The target is a PadR family transcriptional regulator from Bacillales, possibly one domain of it, and the binder is a nanobody.

Target sequence: MEFVILGLLLLRDLTQYEIKSILERKVSPFYSASLGSIQAALKKLESGGHADRQEVVQGGRRKLVYAISDEGKRHFLDWMKADVPP

Starting nanobody, the first reference: EVQLVESGGGLVQPGGSLRLSCAASGVTSSFSIMGWFRQAPGKGREFVATHLSLGDLSRTNYADSVKGRFTISRDNAGNSVYLQMNSLRAEDTAVYYCLFLGVADDGSGEFKNYWGQGTQVTVSS

In silico complex, binder last:
Amino acid sequence: MEFVILGLLLLRDLTQYEIKSILERKVSPFYSASLGSIQAALKKLESGGHADRQEVVQGGRRKLVYAISDEGKRHFLDWMKADVPP
Amino acid sequence: EVQLVESGGGLVQPGGSLRLSCAASGVTSSFSIMGWFRQAPGKGREFVATHLSLGDLSRTNYADSVKGRFTISRDNAGNSVYLQMNSLRAEDTAVYYCLFLGVADDGSGEFKNYWGQGTQVTVSS
């Protein structure tokens, strides 16, 4: 799940709700993506330095926006290479 | 099942051009990444270019060594990707592999990498 989320963050900065909506509607209609599993993956990405969390005030409400870091971009590239067929 | 078919490789002189094509089958096109990696003899597989697609949104990324010389593009259906390679140099000599990163059209829901068999590009005077 972490690498699917990294791929989405390569396109643009997203909230966890936006990530959930995209995973359920655009990646696959049968992809199971609980908010809890998304939050756990985002926490792991943030603690590993691969994504940054920012508070944004919009319409008088605070919301958390996640953005991929430069290290996150390199991490995603390394992951793509690690699945090279024999 | 997923199949990737590369074409367009060959022998070309320095400064020449080639266009690589890759057609994917057995895939969905909602959110996916297609792109190109290359591997020279005795070296690891190296990033060349990617095209990320989500609906109308897209983003291209290039390795620094190919910026300004290579252009990645993707057809409207999102199942074919192209790499236009201009101003080719000897260091571009490699096997070029097509990447598809996404979900197979088989009901599994698994998001993973799929690779083509590779097409040889040789740049020699």

Every structure and binding outcome below is the output of a structure prediction model, not a laboratory measurement. Residues are numbered sequentially along each chain.

## T28G and F111L

This variant carries two substitutions in the binder, T28G in CDR1 and F111L in CDR3. It scores level with the reference in silico, so the reference stays as it is.

Binder T28 has no steady contact with the target, and neither does G28. At position 111, the reference phenylalanine lies against target V4, while L111 reaches F3, V4, F76 and W79. Binder L52 also picks up target G7. Leucine is still a greasy side chain on a greasy surface, which probably helps explain why nothing is lost. Why the wider contact brings no predicted gain is not clear from the model.

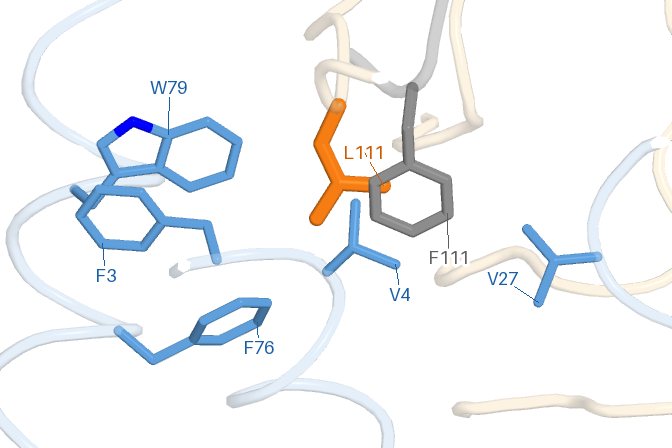
Close-up of F111L, with the old side chain in gray, the new one in orange and target residues F3, V4, V27, F76 and W79 in blue. Dashes in these pictures mark polar contacts in a single prediction; the discussion ignores those that don't recur across predictions.

## S30N and F31T

Here two neighbors in CDR1 change together: S30N and F31T. The variant underperforms the reference in silico, and neither substitution is carried forward.

In the reference, the side chain of binder S30 hydrogen-bonds to the backbone of target K26, and binder F31 covers target G7, L8, L11 and V27. For the variant, the model finds no placement it can trust, so there are no new contacts to read. A likely factor is F31T, which swaps a large aromatic ring for a small, partly polar side chain over a hydrophobic patch. The pair was tested together, though, so S30N may share the blame.

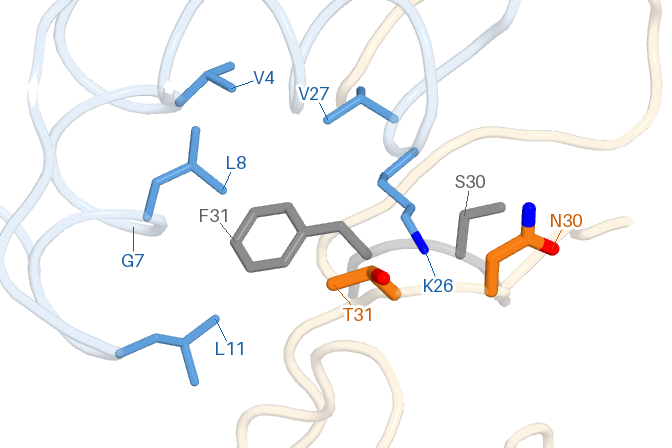
Close-up of S30N and F31T, laid onto the earlier design's pose, with target residues V4, G7, L8, L11, K26 and V27.

## L101V

A single substitution in CDR3, L101V, trims one hydrophobic side chain to a slightly smaller one. The model returns a predicted gain, and the variant becomes the new reference, now carrying V101.

Binder L101 touches target F76, W79 and M80. V101 keeps W79 and M80 but gives up F76, and binder N113 loses its contact with target D83. Contacts alone therefore do not explain the improvement. One possible reading is that the smaller valine relieves some crowding while staying hydrophobic. Because the substitution is tested alone, the gain does belong to it.

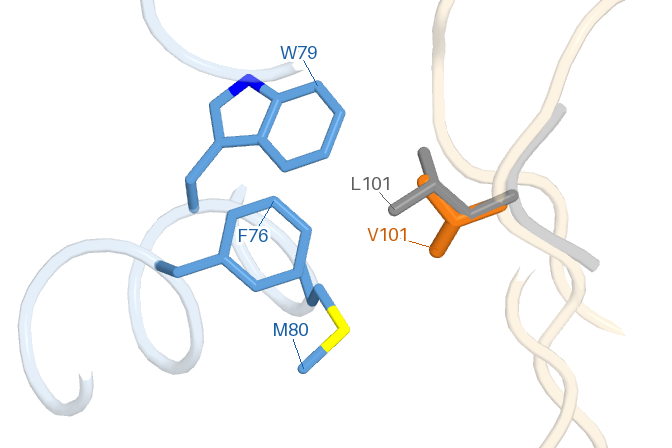
Close-up of L101V, with target residues F76, W79 and M80.

## L54F and F111E

This variant combines L54F in CDR2 with F111E in CDR3. It scores far below the reference, which is kept.

Binder L54 sits against target L11, I22 and K26. Binder F111 now nestles among target F3, V4, Y31, F76 and W79, and its backbone hydrogen-bonds to Y31. The model cannot place the variant's interface with confidence, so the fate of these contacts is unknown. The glutamate is a plausible culprit, since it would put a negative charge where a ring meets mostly hydrophobic residues. The bulkier F54 could also contribute, and this pair cannot separate the two.

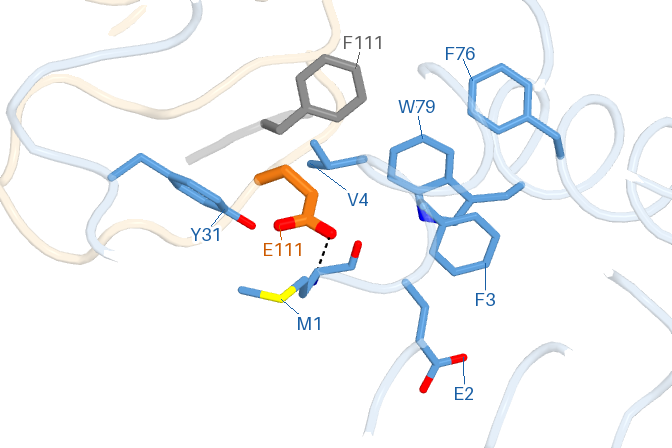
Close-up of F111E, with target residues M1, E2, F3, V4, Y31, F76 and W79.

## R59K

In CDR2, R59K exchanges one positively charged side chain for another. The variant matches the reference in silico, and R59 is retained.

The side chain of binder R59 hydrogen-bonds to the backbone of target L10 and L11. K59 keeps the bond to L10 but not the one to L11. Both side chains are long, charged and able to hydrogen-bond, which probably accounts for the even result. The second bond appears to add little to the prediction.

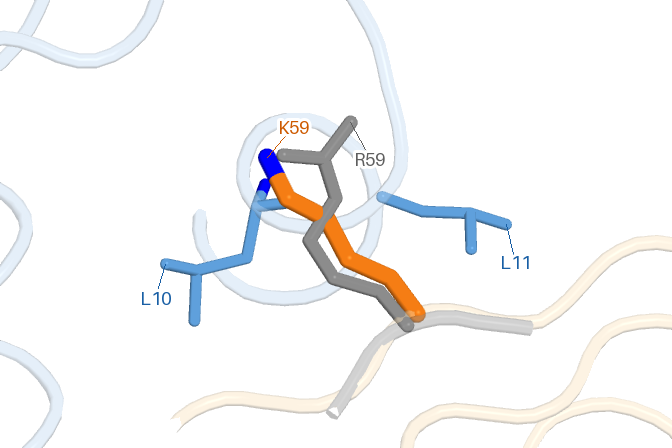
Close-up of R59K, with target residues L10 and L11.

## L57V and F111Y

L57V in CDR2 is paired with F111Y in CDR3. The result is a predicted loss, and the reference does not change.

Binder L57 only grazes target R12, so it has little contact to lose. Binder F111 is far more engaged, lying among target F3, V4, Y31, F76 and W79 with a backbone hydrogen bond to Y31. The model offers no reliable pose for the variant. Tyrosine keeps the aromatic ring but adds a polar hydroxyl, which may be unwelcome in such hydrophobic surroundings. That remains an inference, because L57V changes at the same time.

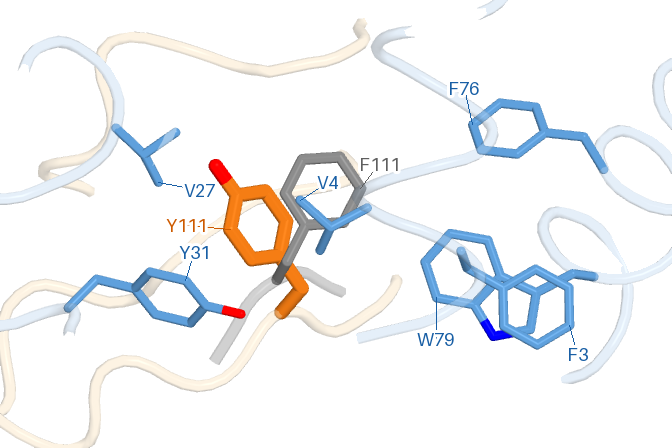
Close-up of F111Y, with target residues F3, V4, V27, Y31, F76 and W79.

## L52I and G109I

This variant brings isoleucine to two places, with L52I in CDR2 and G109I in CDR3. It outperforms the reference in silico, and both substitutions are carried forward.

At position 52 the picture hardly moves: leucine and isoleucine both rest on target L10 and L11. Position 109 changes more. Binder G109 makes only marginal contact with target S28, F30 and Y31, whereas I109 sits against M1, V4 and Y31 and forms a backbone-to-backbone hydrogen bond with M1. Binder N113 also gains contact with target W79. The new hydrophobic side chain at 109 likely contributes, but the gain belongs to the pair.

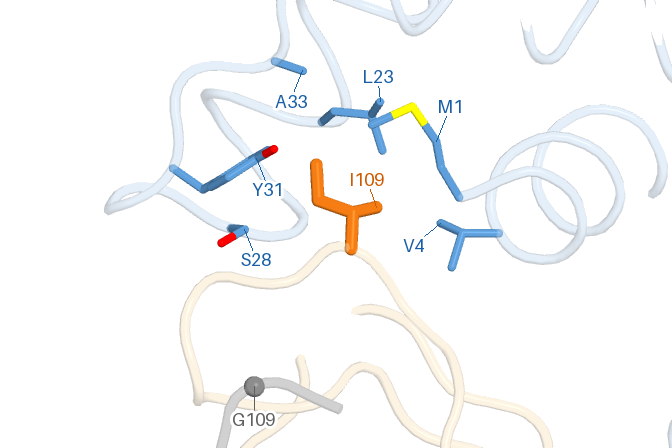
Close-up of G109I, with the old binder laid onto the new pose and target residues M1, V4, L23, S28, Y31 and A33.

## L54W and E110W

Two tryptophans enter together, L54W in CDR2 and E110W in CDR3. The variant falls far below the reference in silico, and both original residues stay.

Binder L54 fits against target L11, I22 and K26, while the side chain of binder E110 hydrogen-bonds to the backbone of target M1. No dependable pose emerges for the variant. Tryptophan is much larger than leucine, and it cannot replace the charged carboxylate of glutamate, so either change could plausibly disturb the interface. Which one matters more is unresolved.

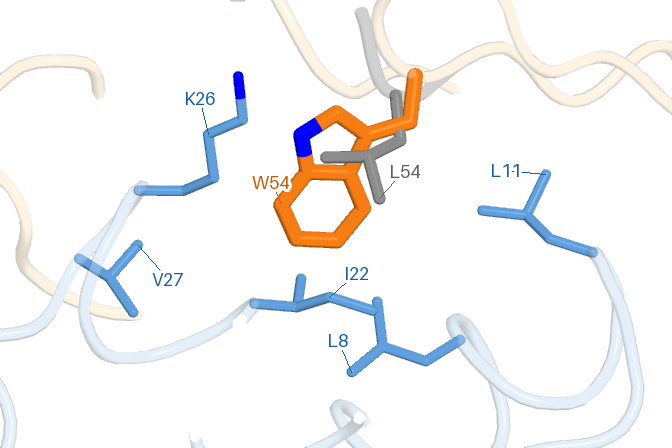
Close-up of L54W, with target residues L8, L11, I22, K26 and V27.

## F31L and N113K

The next pair is F31L in CDR1 and N113K in CDR3. It scores above the reference, so L31 and K113 join the design.

Binder F31 spreads over target V4, G7, L8, L11 and V27, while L31 keeps only L8 and V27. The side chain of N113 hydrogen-bonds to the backbone of target M80, and the residue touches W79. K113 instead hydrogen-bonds to the backbone of W79 and lies against both W79 and M80. Lysine's longer side chain may help it lie along this surface. The smaller footprint of L31 does not explain a gain, and the two effects are not separated.

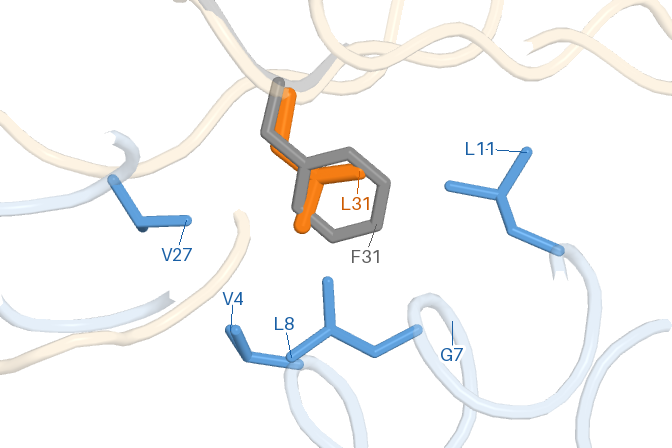
Close-up of F31L, with target residues V4, G7, L8, L11 and V27.

## V103I and D106S

Both substitutions fall in CDR3: V103I enlarges a hydrophobic side chain, and D106S removes a negative charge. The model sees no meaningful difference from the reference, which stands.

Binder V103 and its replacement I103 both sit against target V4 and V27. Binder D106 is only marginally near target Y31, and S106 has no steady contact. The even score probably reflects how little changes: one hydrophobic contact is preserved, and the other position has almost nothing to lose.

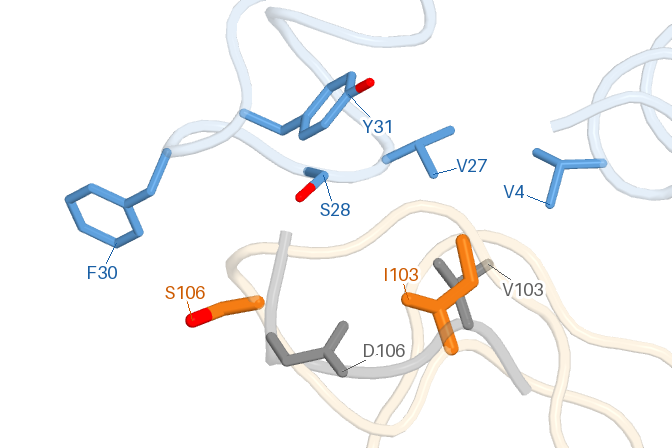
Close-up of V103I and D106S, with target residues V4, V27, S28, F30 and Y31.

## L54A and E110R

L54A shortens a CDR2 side chain, while E110R reverses a charge in CDR3. Together they give a predicted loss, and neither is kept.

Binder L54 rests on target L11 and K26, but A54 retains only a faint contact with L11. The side chain of E110 hydrogen-bonds to the backbone of target M1. R110 loses that bond and merely brushes V4. Alanine's small size offers a simple reason for the weaker contact at 54, but the loss at 110 happens alongside it, so the blame cannot be divided.

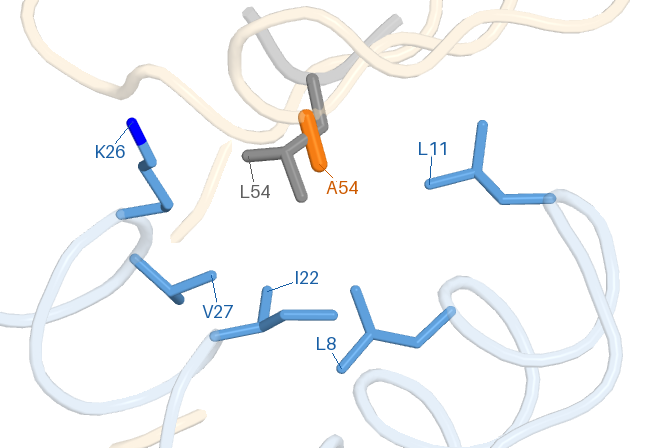
Close-up of L54A, with target residues L8, L11, I22, K26 and V27.

## S58T

S58T adds one methyl group to a CDR2 side chain. The variant performs on a par with the reference in silico, and S58 remains.

Both S58 and T58 in the binder only skim target L11. A small change at a position with so little contact would be expected to matter little, and the prediction agrees.

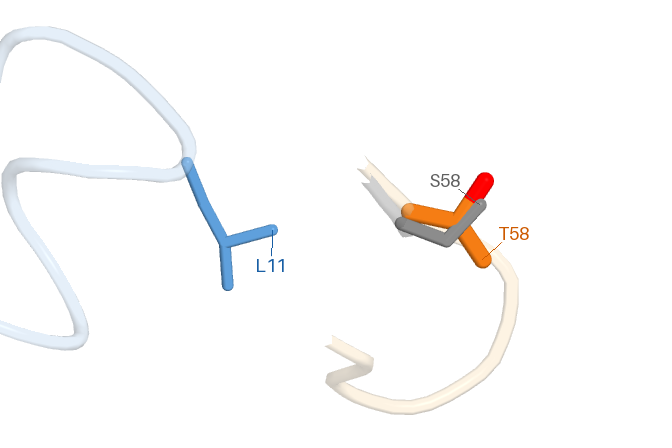
Close-up of S58T, with target residue L11.

## L99I and F111Q

Two CDR3 substitutions are combined here, L99I and F111Q. The variant scores below the reference, and both are dropped.

L99 and I99 each rest on target M80. Binder F111 contacts target F3, V4, F76 and W79. Q111 loses F76, although its side chain hydrogen-bonds to the backbone of F3 and V4. Elsewhere, K113 forms a salt bridge with target D83, R45 gains a backbone hydrogen bond to K81, and W115 gains a hydrogen bond to D83. Against that, L54 loses K26, and both I109 and E110 lose their hydrogen bonds to M1. The new polar contacts evidently do not compensate, perhaps because glutamine is a poor match for a hydrophobic pocket.

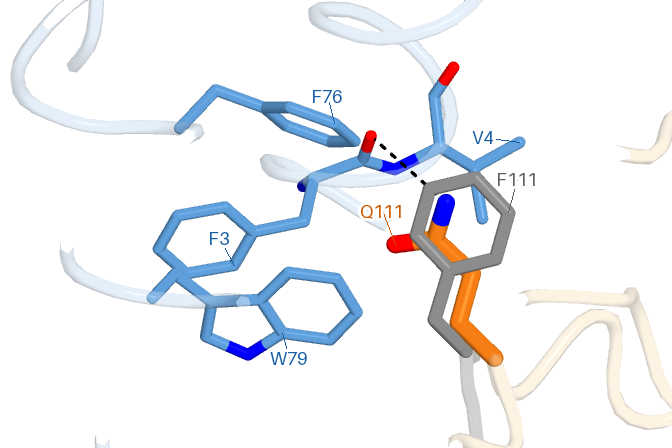
Close-up of F111Q, with target residues F3, V4, F76 and W79.

## F111N

F111N is tested alone, placing a short polar side chain at this CDR3 position. It is a large predicted loss, and F111 stays.

Binder F111 touches target F3, V4, F76 and W79, but N111 keeps only W79. The disturbance spreads: I109 and E110 both lose their hydrogen bonds to target M1, and W115 no longer reaches K81. Asparagine is too small and polar to replace the ring's hydrophobic contact, which likely underlies the drop. With no second substitution, this loss can be assigned to position 111.

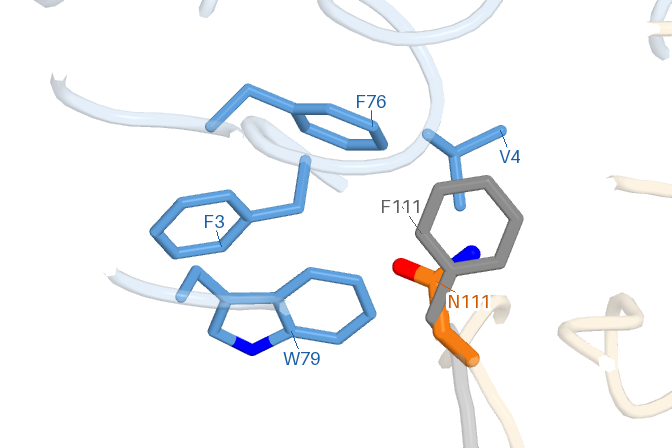
Close-up of F111N, with target residues F3, V4, F76 and W79.

## L99M and F111M

Methionine replaces two hydrophobic CDR3 residues, as L99M and F111M. The variant underperforms the reference in silico, which is again retained.

The direct contacts look unchanged. M99 still meets target M80, and M111 still reaches F3, V4, F76 and W79. The visible losses lie elsewhere: binder T50 parts from M80, and the side chain of E110 gives up its hydrogen bond to the backbone of M1. Those losses may contribute, but the contacts do not show why the methionines would cause them.

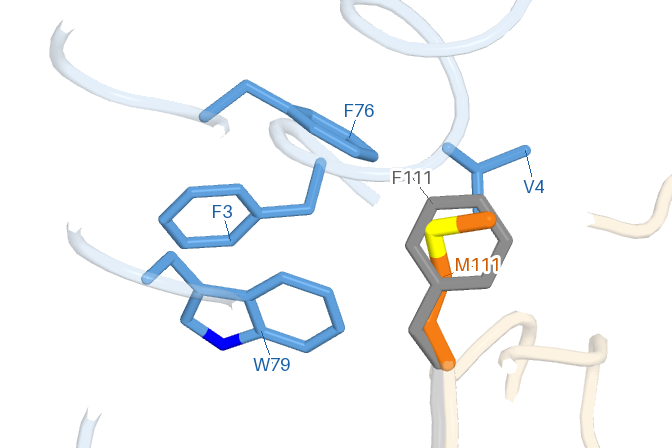
Close-up of F111M, with target residues F3, V4, F76 and W79.

## I109G and E110R

I109G restores the original glycine in CDR3, and E110R changes its neighbor. The outcome is a predicted loss, so I109 and E110 both remain.

Binder I109 sits against target M1 and V4 and shares a backbone-to-backbone hydrogen bond with M1. G109 loses that bond and has only slight contact with M1, V4 and Y31. R110 gives up E110's hydrogen bond to the M1 backbone and just grazes V4. Glycine has no side chain to cover the hydrophobic surface, a likely part of the loss, though E110R may matter as much.

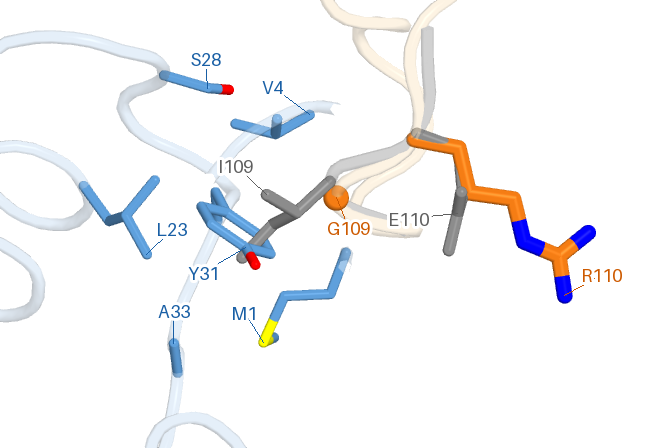
Close-up of I109G and E110R, with target residues M1, V4, L23, S28, Y31 and A33.

## I52R

I52R puts a long, positively charged side chain in the middle of CDR2's hydrophobic contact. It scores far below the reference, and I52 is kept.

Binder I52 lies against target G7, L10 and L11, whereas R52 holds on to L10 alone. Some contacts appear elsewhere: F37 meets L77, L54 meets I22 and L57 meets L11. They do not rescue the prediction. The probable reason is the cost of placing a charge against a hydrophobic surface, and as a lone substitution it carries the whole loss.

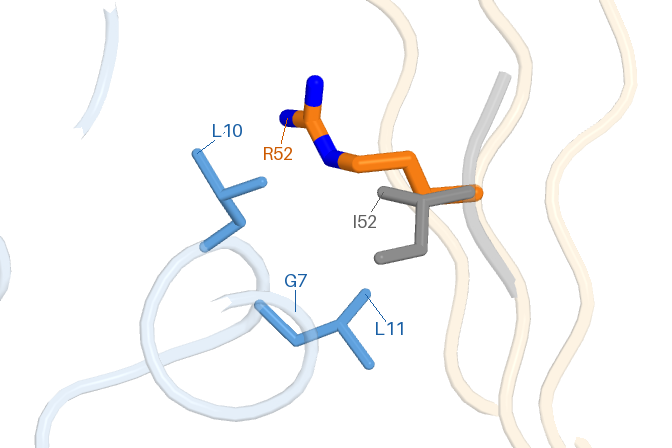
Close-up of I52R, with target residues G7, L10 and L11.

## The best design

The overall best is the reference that emerged from F31L and N113K. Relative to the starting nanobody it carries F31L, L52I, L101V, G109I and N113K, and it is predicted to be far better than that start. The model is moderately confident in its interface.

Final nanobody sequence: EVQLVESGGGLVQPGGSLRLSCAASGVTSSLSIMGWFRQAPGKGREFVATHISLGDLSRTNYADSVKGRFTISRDNAGNSVYLQMNSLRAEDTAVYYCLFVGVADDGSIEFKKYWGQGTQVTVSS

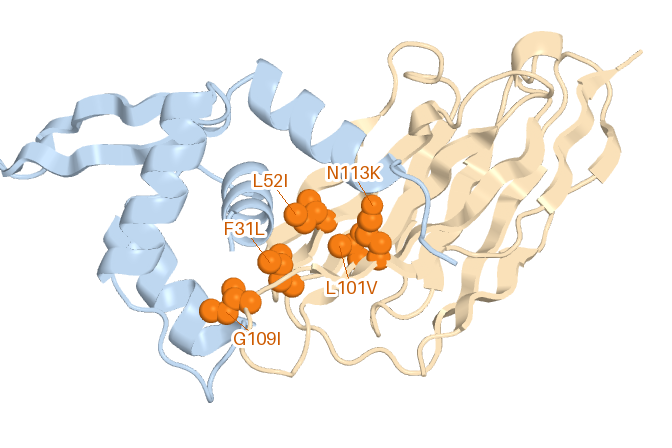
The whole final complex, with the target in pale blue, the binder in pale orange and the side chains that differ from the start as orange spheres.

## What this target wants from a binder

The predictions favor a binder that covers the target's hydrophobic surface with well-fitted, uncharged side chains and adds a few polar contacts around it.

Position 111 is the clearest anchor. Phenylalanine is the safest choice there, set among target F3, V4, F76 and W79. Asparagine alone is strongly disfavored, and the variants with glutamate, tyrosine, glutamine or methionine also lose, each with a partner substitution. Leucine holds level in an earlier reference, also with a partner.

Position 52 wants a hydrophobic residue against target L10 and L11. Isoleucine is part of a winning pair, and arginine alone is costly. At 101, valine is favored over leucine even though it touches less, a reminder that more contact is not always better.

Isoleucine at 109, leucine at 31 and lysine at 113 all arrive in winning pairs, so their separate value is uncertain. Leucine at 54 and glutamate at 110 are worth keeping: every variant that changes them loses, but always with another substitution present. Leucine at 99 deserves the same caution.

Positions 58 and 59 tolerate close relatives, threonine for serine and lysine for arginine. V103I and D106S together are also neutral.

Above all, the predictions advise against putting charged or strongly polar groups into the hydrophobic contacts at 52 and 111. New hydrogen bonds or salt bridges elsewhere do not reliably repay that cost.